User: The target is Exosporium protein C from Bacillales: MARFTTGPIFNPAVAGVRNTQTLTVLIDNQNASQSSSVLIEGYFLNGTRTLYVQELVQLAPNQVVRRNYFAAFEGYEFVFNTSGPAADNIEISAWGKNAAGELVTAHRVVAEELVEDELLSL

The starting nanobody, numbered sequentially along its chain, is: DVQLVESGGGLVQPGGSLRLSCAASGRISDDYQMGWFRQAPGKEREFIGAIHLGGGVTYYALSEKGRFTISRDNSKNTLYLQMNSLRPEDTAVYYCAADRLSGDFPSPGFDYWGQGTLVTVSS

The two are predicted to dock like this:
Amino acid sequence: MARFTTGPIFNPAVAGVRNTQTLTVLIDNQNASQSSSVLIEGYFLNGTRTLYVQELVQLAPNQVVRRNYFAAFEGYEFVFNTSGPAADNIEISAWGKNAAGELVTAHRVVAEELVEDELLSL
Amino acid sequence: DVQLVESGGGLVQPGGSLRLSCAASGRISDDYQMGWFRQAPGKEREFIGAIHLGGGVTYYALSEKGRFTISRDNSKNTLYLQMNSLRPEDTAVYYCAADRLSGDFPSPGFDYWGQGTLVTVSS
Repeated sequence: MARFTTGPIFNPAVAGVRNTQTLTVLIDNQNASQSSSVLIEGYFLNGTRTLYVQELVQLAPNQVVRRNYFAAFEGYEFVFNTSGPAADNIEISAWGKNAAGELVTAHRVVAEELVEDELLSL
Repeated sequence: DVQLVESGGGLVQPGGSLRLSCAASGRISDDYQMGWFRQAPGKEREFIGAIHLGGGVTYYALSEKGRFTISRDNSKNTLYLQMNSLRPEDTAVYYCAADRLSGDFPSPGFDYWGQGTLVTVSS
């Protein structure tokens, strides 16, 4: 079981329009024989940190899953909790999309950029 | 081509409840999400929450203390917004919207909108 975060992502309005309108989360189970799950927790940031997404996603061996969430907030942060026998083989990325459906490069968070949080304090 | 029609708005007393409906027709399918927004006079439109039609999973940006619940009736292509413990600040026009998640032209956001239904919370 592990927990990963994008950290806070800044998404300001420029000329009244926020660059990222939706966030696409891509989850890839690279284990060929075992399943695992990912709990997706999304927060919007507006002076405070408010949970607005909580979805448990199941991934069969070799399965890739996509999820899209409304993300046109001043800021957002997504947290991924991996669990199960394939948890060490789960790779996750998050991709902002603008109003035209184009990827927002500045809001891409790939697997190597996700920060692992400790799940136990001590 | 997706058409959305909201209904169920009206006048309600503070503390009361109201259920809004959104009838969807046209090419709506499991590769869409549907959501609720609201707009009070002179304010920006607020995202309330949405449901992914393929998995039935909901998420909410405006559902303080569980007052608002989104659900659907698959057999009727109808989206619901149950609003409980209503307050005067919930007065707004409520909009149903849809977002195509996959296929040839997936939307980056909600591209299909209803005309809105007015909810007034007043004593």

All structures and effects here come from comparing computed models of the interface, not from measurement.

What does V57I in the binder do?

Expert: V57I reduces predicted binding. V57, in CDR2, rests against target E55, whereas the isoleucine variant has no reliable placement. That contact alone doesn't explain why so small a change hurts.

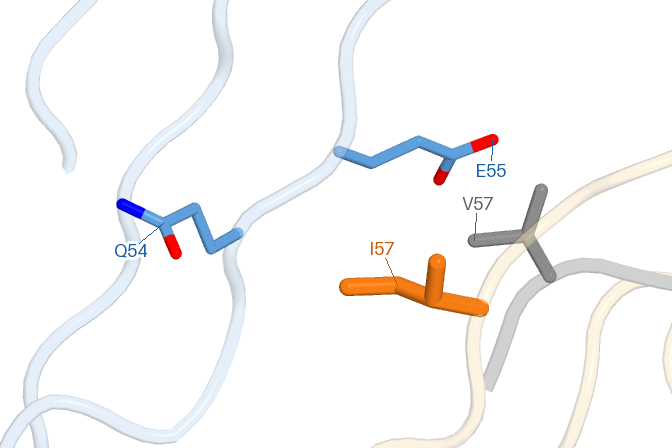
V57I beside target Q54 and E55, with the old side chain gray, the new one orange and target residues blue. Throughout, dashed lines are the polar contacts of just the one model drawn; only those that persist from model to model count as bonds in the text.

User: And Y59T?

Expert: Predicted affinity is lower with Y59T. In CDR2, Y59 lies against target Y52, V53 and Y69 and hydrogen-bonds to the backbone of target F70. Threonine is probably too short to span these, and the variant's pose is uncertain.

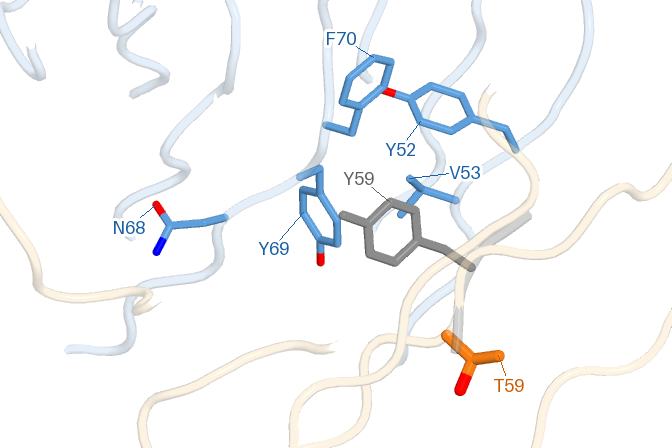
Y59T overlaid on the baseline pose, near target Y52, V53, Y69 and F70.

User: What about D99Y?

Expert: D99Y is predicted to be deleterious. D99, in CDR3, only grazes target T22. With tyrosine no convincing complex emerges, perhaps because the ring is too bulky here.

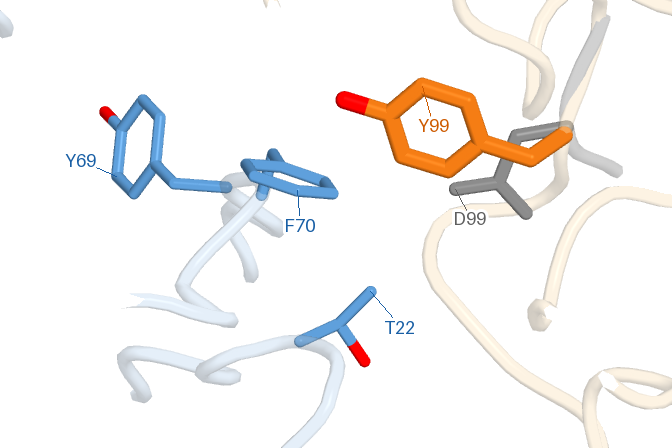
D99Y on the baseline pose, with target T22, Y69 and F70.

User: How does F110Y fare?

Expert: F110Y is predicted to bind worse. F110 of CDR3 sits against target F70, as do framework residues F37 and F47. The variant's placement is doubtful, and a hydroxyl may be costly to bury in this nonpolar cluster.

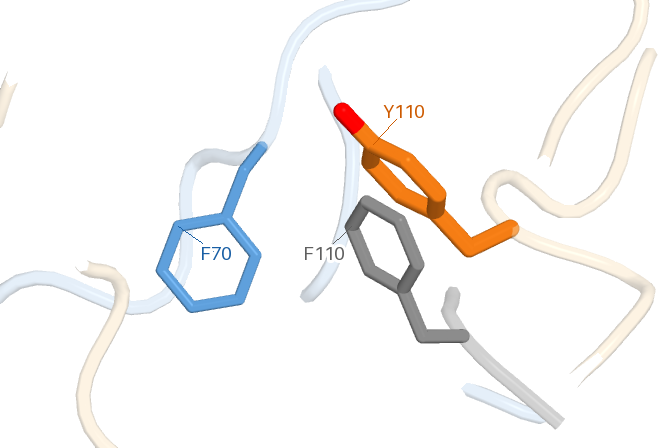
F110Y beside target F70.

User: And Q33N together with F110Y?

Expert: This pair also lowers predicted affinity. Q33, in CDR1, brushes target N68, while F110 meets target F70, and neither contact can be trusted afterward. Shortening Q33 doesn't rescue F110Y, though its own effect isn't isolated.

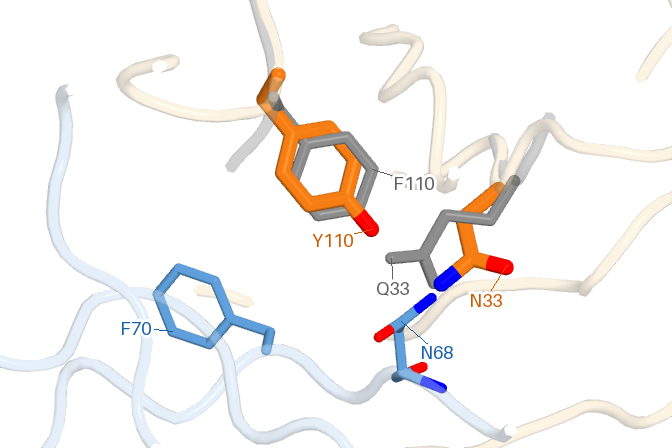
Q33N and F110Y on the baseline pose, with target N68 and F70.

User: What happens with Y59I?

Expert: Predicted binding is reduced by Y59I, and the pose is unresolved. Isoleucine is hydrophobic, but presumably cannot replace either the ring against target Y52, V53 and Y69 or the hydrogen bond to F70.

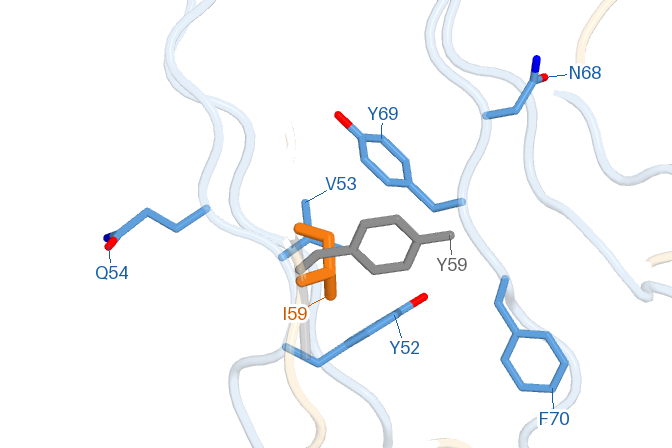
Y59I on the baseline pose, among target Y52, V53, Y69 and F70.

User: What about V57Y?

Expert: V57Y greatly improves predicted binding. Where valine meets only target E55, tyrosine lies across V53, Q54, E55 and Y69 and hydrogen-bonds to the backbone of Q54. A broad ring with a polar tip seems to suit these strands, which offer both side chains to cover and backbone to bond with. This variant becomes the baseline.

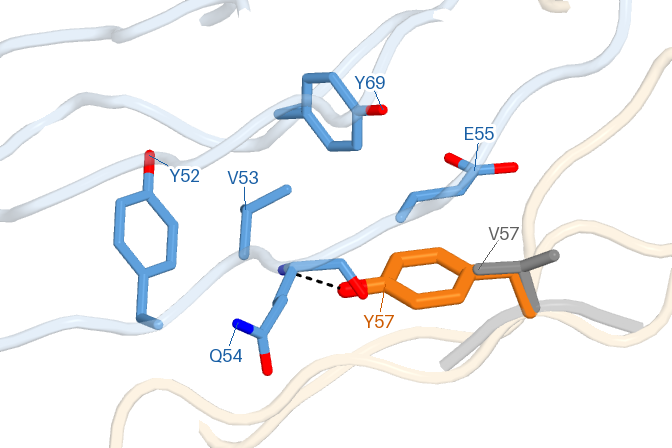
V57Y with target V53, Q54, E55 and Y69.

User: And Y59F on that baseline?

Expert: Predicted affinity is much lower with Y59F, and no dependable pose remains. Phenylalanine keeps the ring that meets target Y52, V53 and Y69 and lacks only the hydroxyl, suggesting that the hydrogen bond to the target's F70 backbone matters greatly.

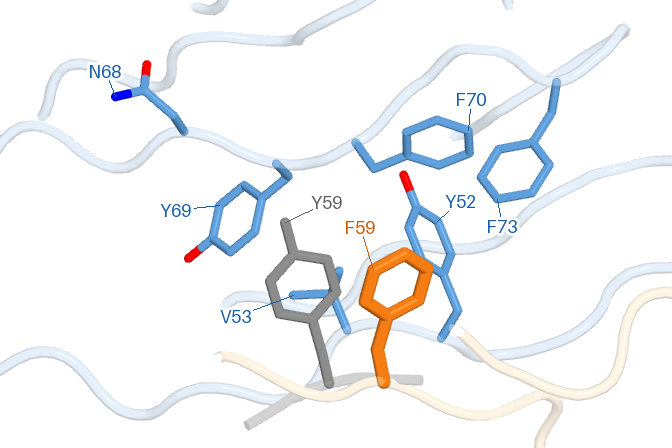
Y59F with target Y52, V53, Y69 and F70.

User: What does P108G do?

Expert: P108G is predicted to be beneficial. The CDR3 proline leans on target A100, whereas glycine uses its backbone to hydrogen-bond with both the backbone and side chain of target T22. Removing the proline ring frees an amide NH and loosens the loop, which may permit this approach. Binder Q33 loses a hydrogen bond to target N68, and binder P106 its contact with target G101, but the trade appears worthwhile. P108G joins V57Y in the baseline.

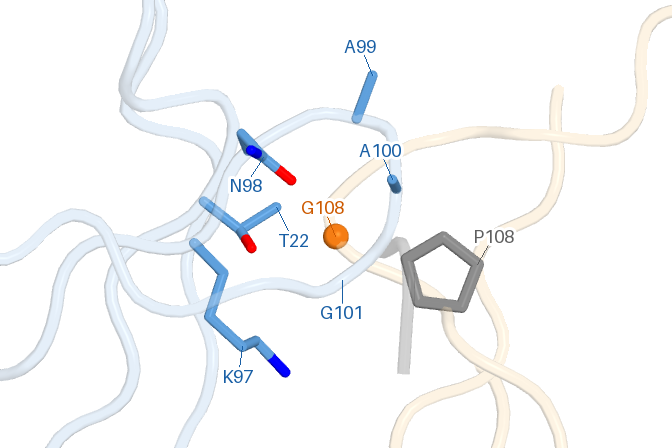
P108G near target T22, A100 and G101.

User: How about G55S with D99E?

Expert: Together, G55S and D99E give higher predicted affinity. In CDR2, G55 has no consistent partner, and serine just skims target E55. In CDR3, E99 presses against target T22 and hydrogen-bonds to it, where aspartate hardly reaches. Glutamate's extra length is a plausible cause, but neither mutation appears alone, so neither can take the credit. Both enter the baseline.

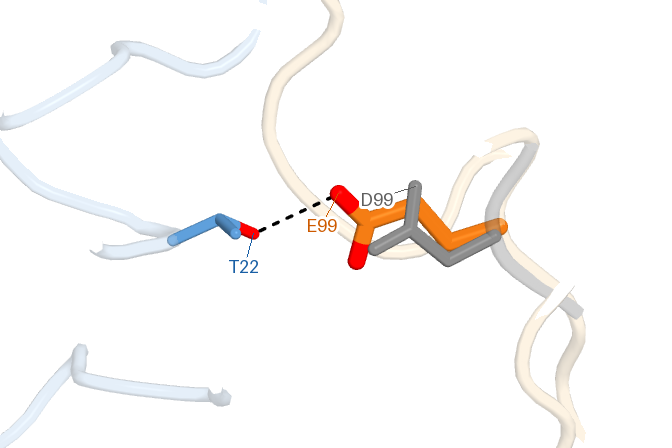
D99E beside target T22.

User: And Y59E?

Expert: Y59E is predicted to bind far worse, with no clear placement. Glutamate would bring a charge to the largely nonpolar patch of target Y52, V53 and Y69, and a carboxylate cannot donate a hydrogen bond to the F70 backbone.

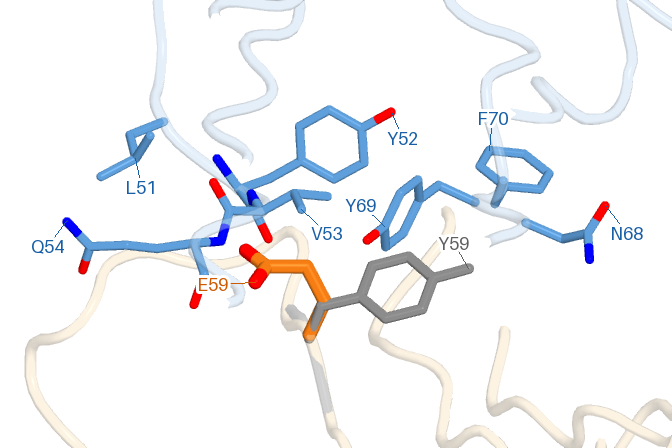
Y59E on the baseline pose, near target Y52, V53, Y69 and F70.

User: What about G108L with G109Y?

Expert: The combination sharply reduces predicted binding. In the current baseline, both CDR3 glycines lightly touch target Q21, T22 and N98, and G108 also skirts K97, A99 and G101. The variant has no trustworthy pose. Large side chains may crowd this spot or restrict the loop's shape, and either mutation could be responsible.

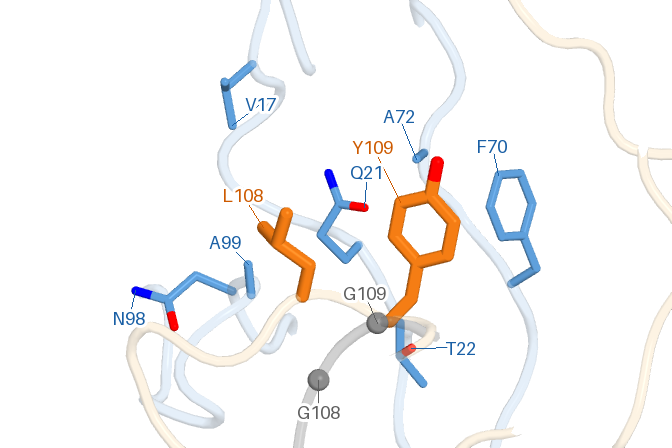
G108L and G109Y on the baseline pose, with target Q21, T22, N98 and A99.

User: How does Y57I fare?

Expert: Y57I is predicted to be strongly deleterious, leaving the complex ill-defined. A short, branched side chain probably cannot reproduce tyrosine's coverage of target V53, Q54, E55 and Y69, and it has no hydroxyl for the Q54 backbone.

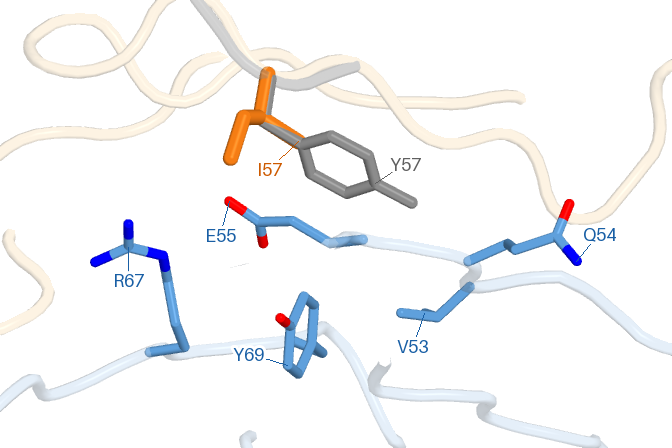
Y57I on the baseline pose, with target V53, Q54, E55 and Y69.

User: And G103E?

Expert: Predicted binding is essentially unchanged by G103E. G103, in CDR3, scarcely meets target R66, while glutamate lies against it and forms a salt bridge. The cost of stripping water from the charges may cancel the gain. The baseline keeps glycine.

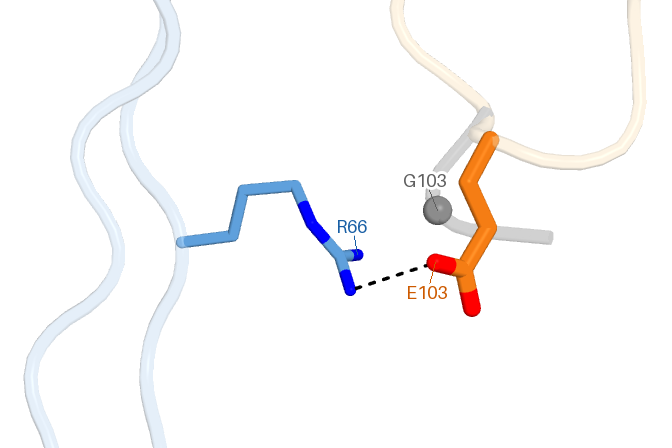
G103E beside target R66.

User: What does D111V do?

Expert: D111V is predicted to be neutral. Either residue at this CDR3 position only brushes target A99, so the charge seems unimportant. Binder F47 gains a contact with target F73 without evident benefit, and the mutation isn't carried forward.

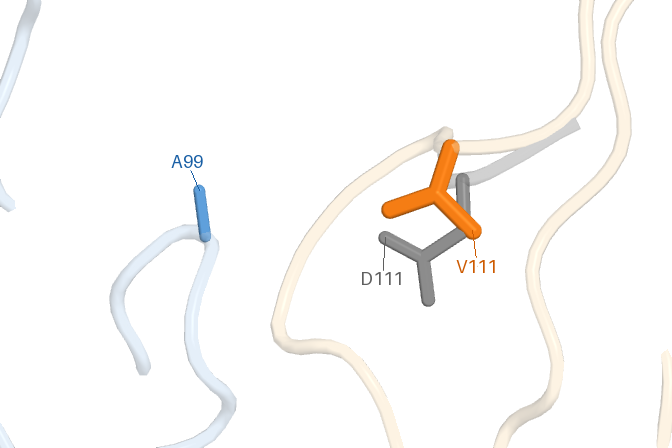
D111V beside target A99.

User: What about G103Q?

Expert: G103Q leaves predicted affinity about the same. Glutamine settles against target R66 more fully than glycine does, without glutamate's salt bridge. Contact with this arginine apparently adds little, charged or not, and the baseline stands.

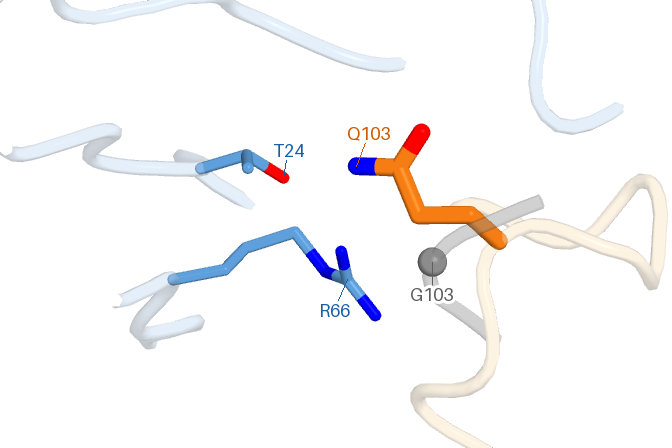
G103Q with target T24 and R66.

User: And L101Y?

Expert: L101Y makes predicted affinity far lower. L101 of CDR3 nestles against target N68, while the tyrosine variant cannot be placed with confidence. The longer, rigid ring may not fit where leucine does.

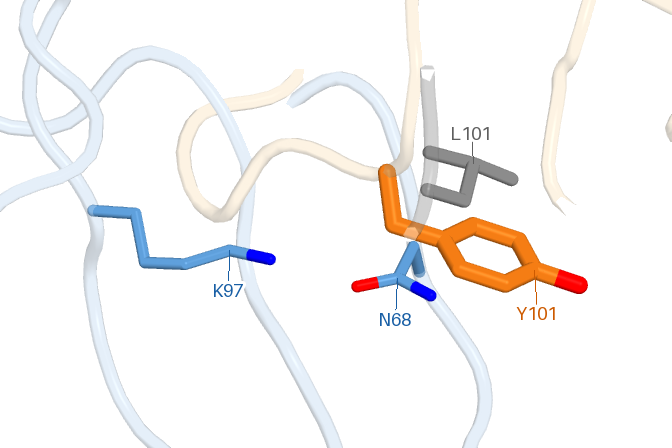
L101Y on the baseline pose, with target N68 and K97.

User: Which design is best overall?

Expert: The baseline carrying G55S, V57Y, D99E and P108G is predicted to bind far better than the start, with a confidently modelled interface. Its sequence is: DVQLVESGGGLVQPGGSLRLSCAASGRISDDYQMGWFRQAPGKEREFIGAIHLGSGYTYYALSEKGRFTISRDNSKNTLYLQMNSLRPEDTAVYYCAAERLSGDFPSGGFDYWGQGTLVTVSS

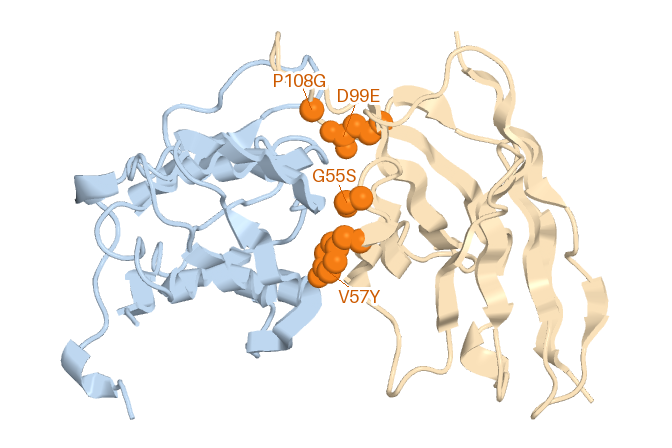
The whole final complex, with the target pale blue, the binder pale orange and side chains that differ from the start as orange spheres.

User: What does this target want from a binder?

Expert: The predictions favor tyrosines at binder positions 57 and 59, whose rings cover the strands around target V53 and Y69 while bonding to the backbone of Q54 and F70. They also favor nonpolar aromatics around target F70, supplied by binder F37, F47 and F110. Binder H52 bonds to the backbone of target N68, leucine at 101 rests on that same residue, and the small binder A61 sits against target F44 and F73. Near target T22, the preference is for glycine at 108 and glutamate at 99, the latter assessed only alongside serine at 55.

They disfavor replacing either CDR2 tyrosine, even with phenylalanine at 59, putting tyrosine at 99, 101 or 110, and adding bulk at 108 and 109 together. Positions 103 and 111 tolerate the mutations tried, but the added contacts bring no predicted gain.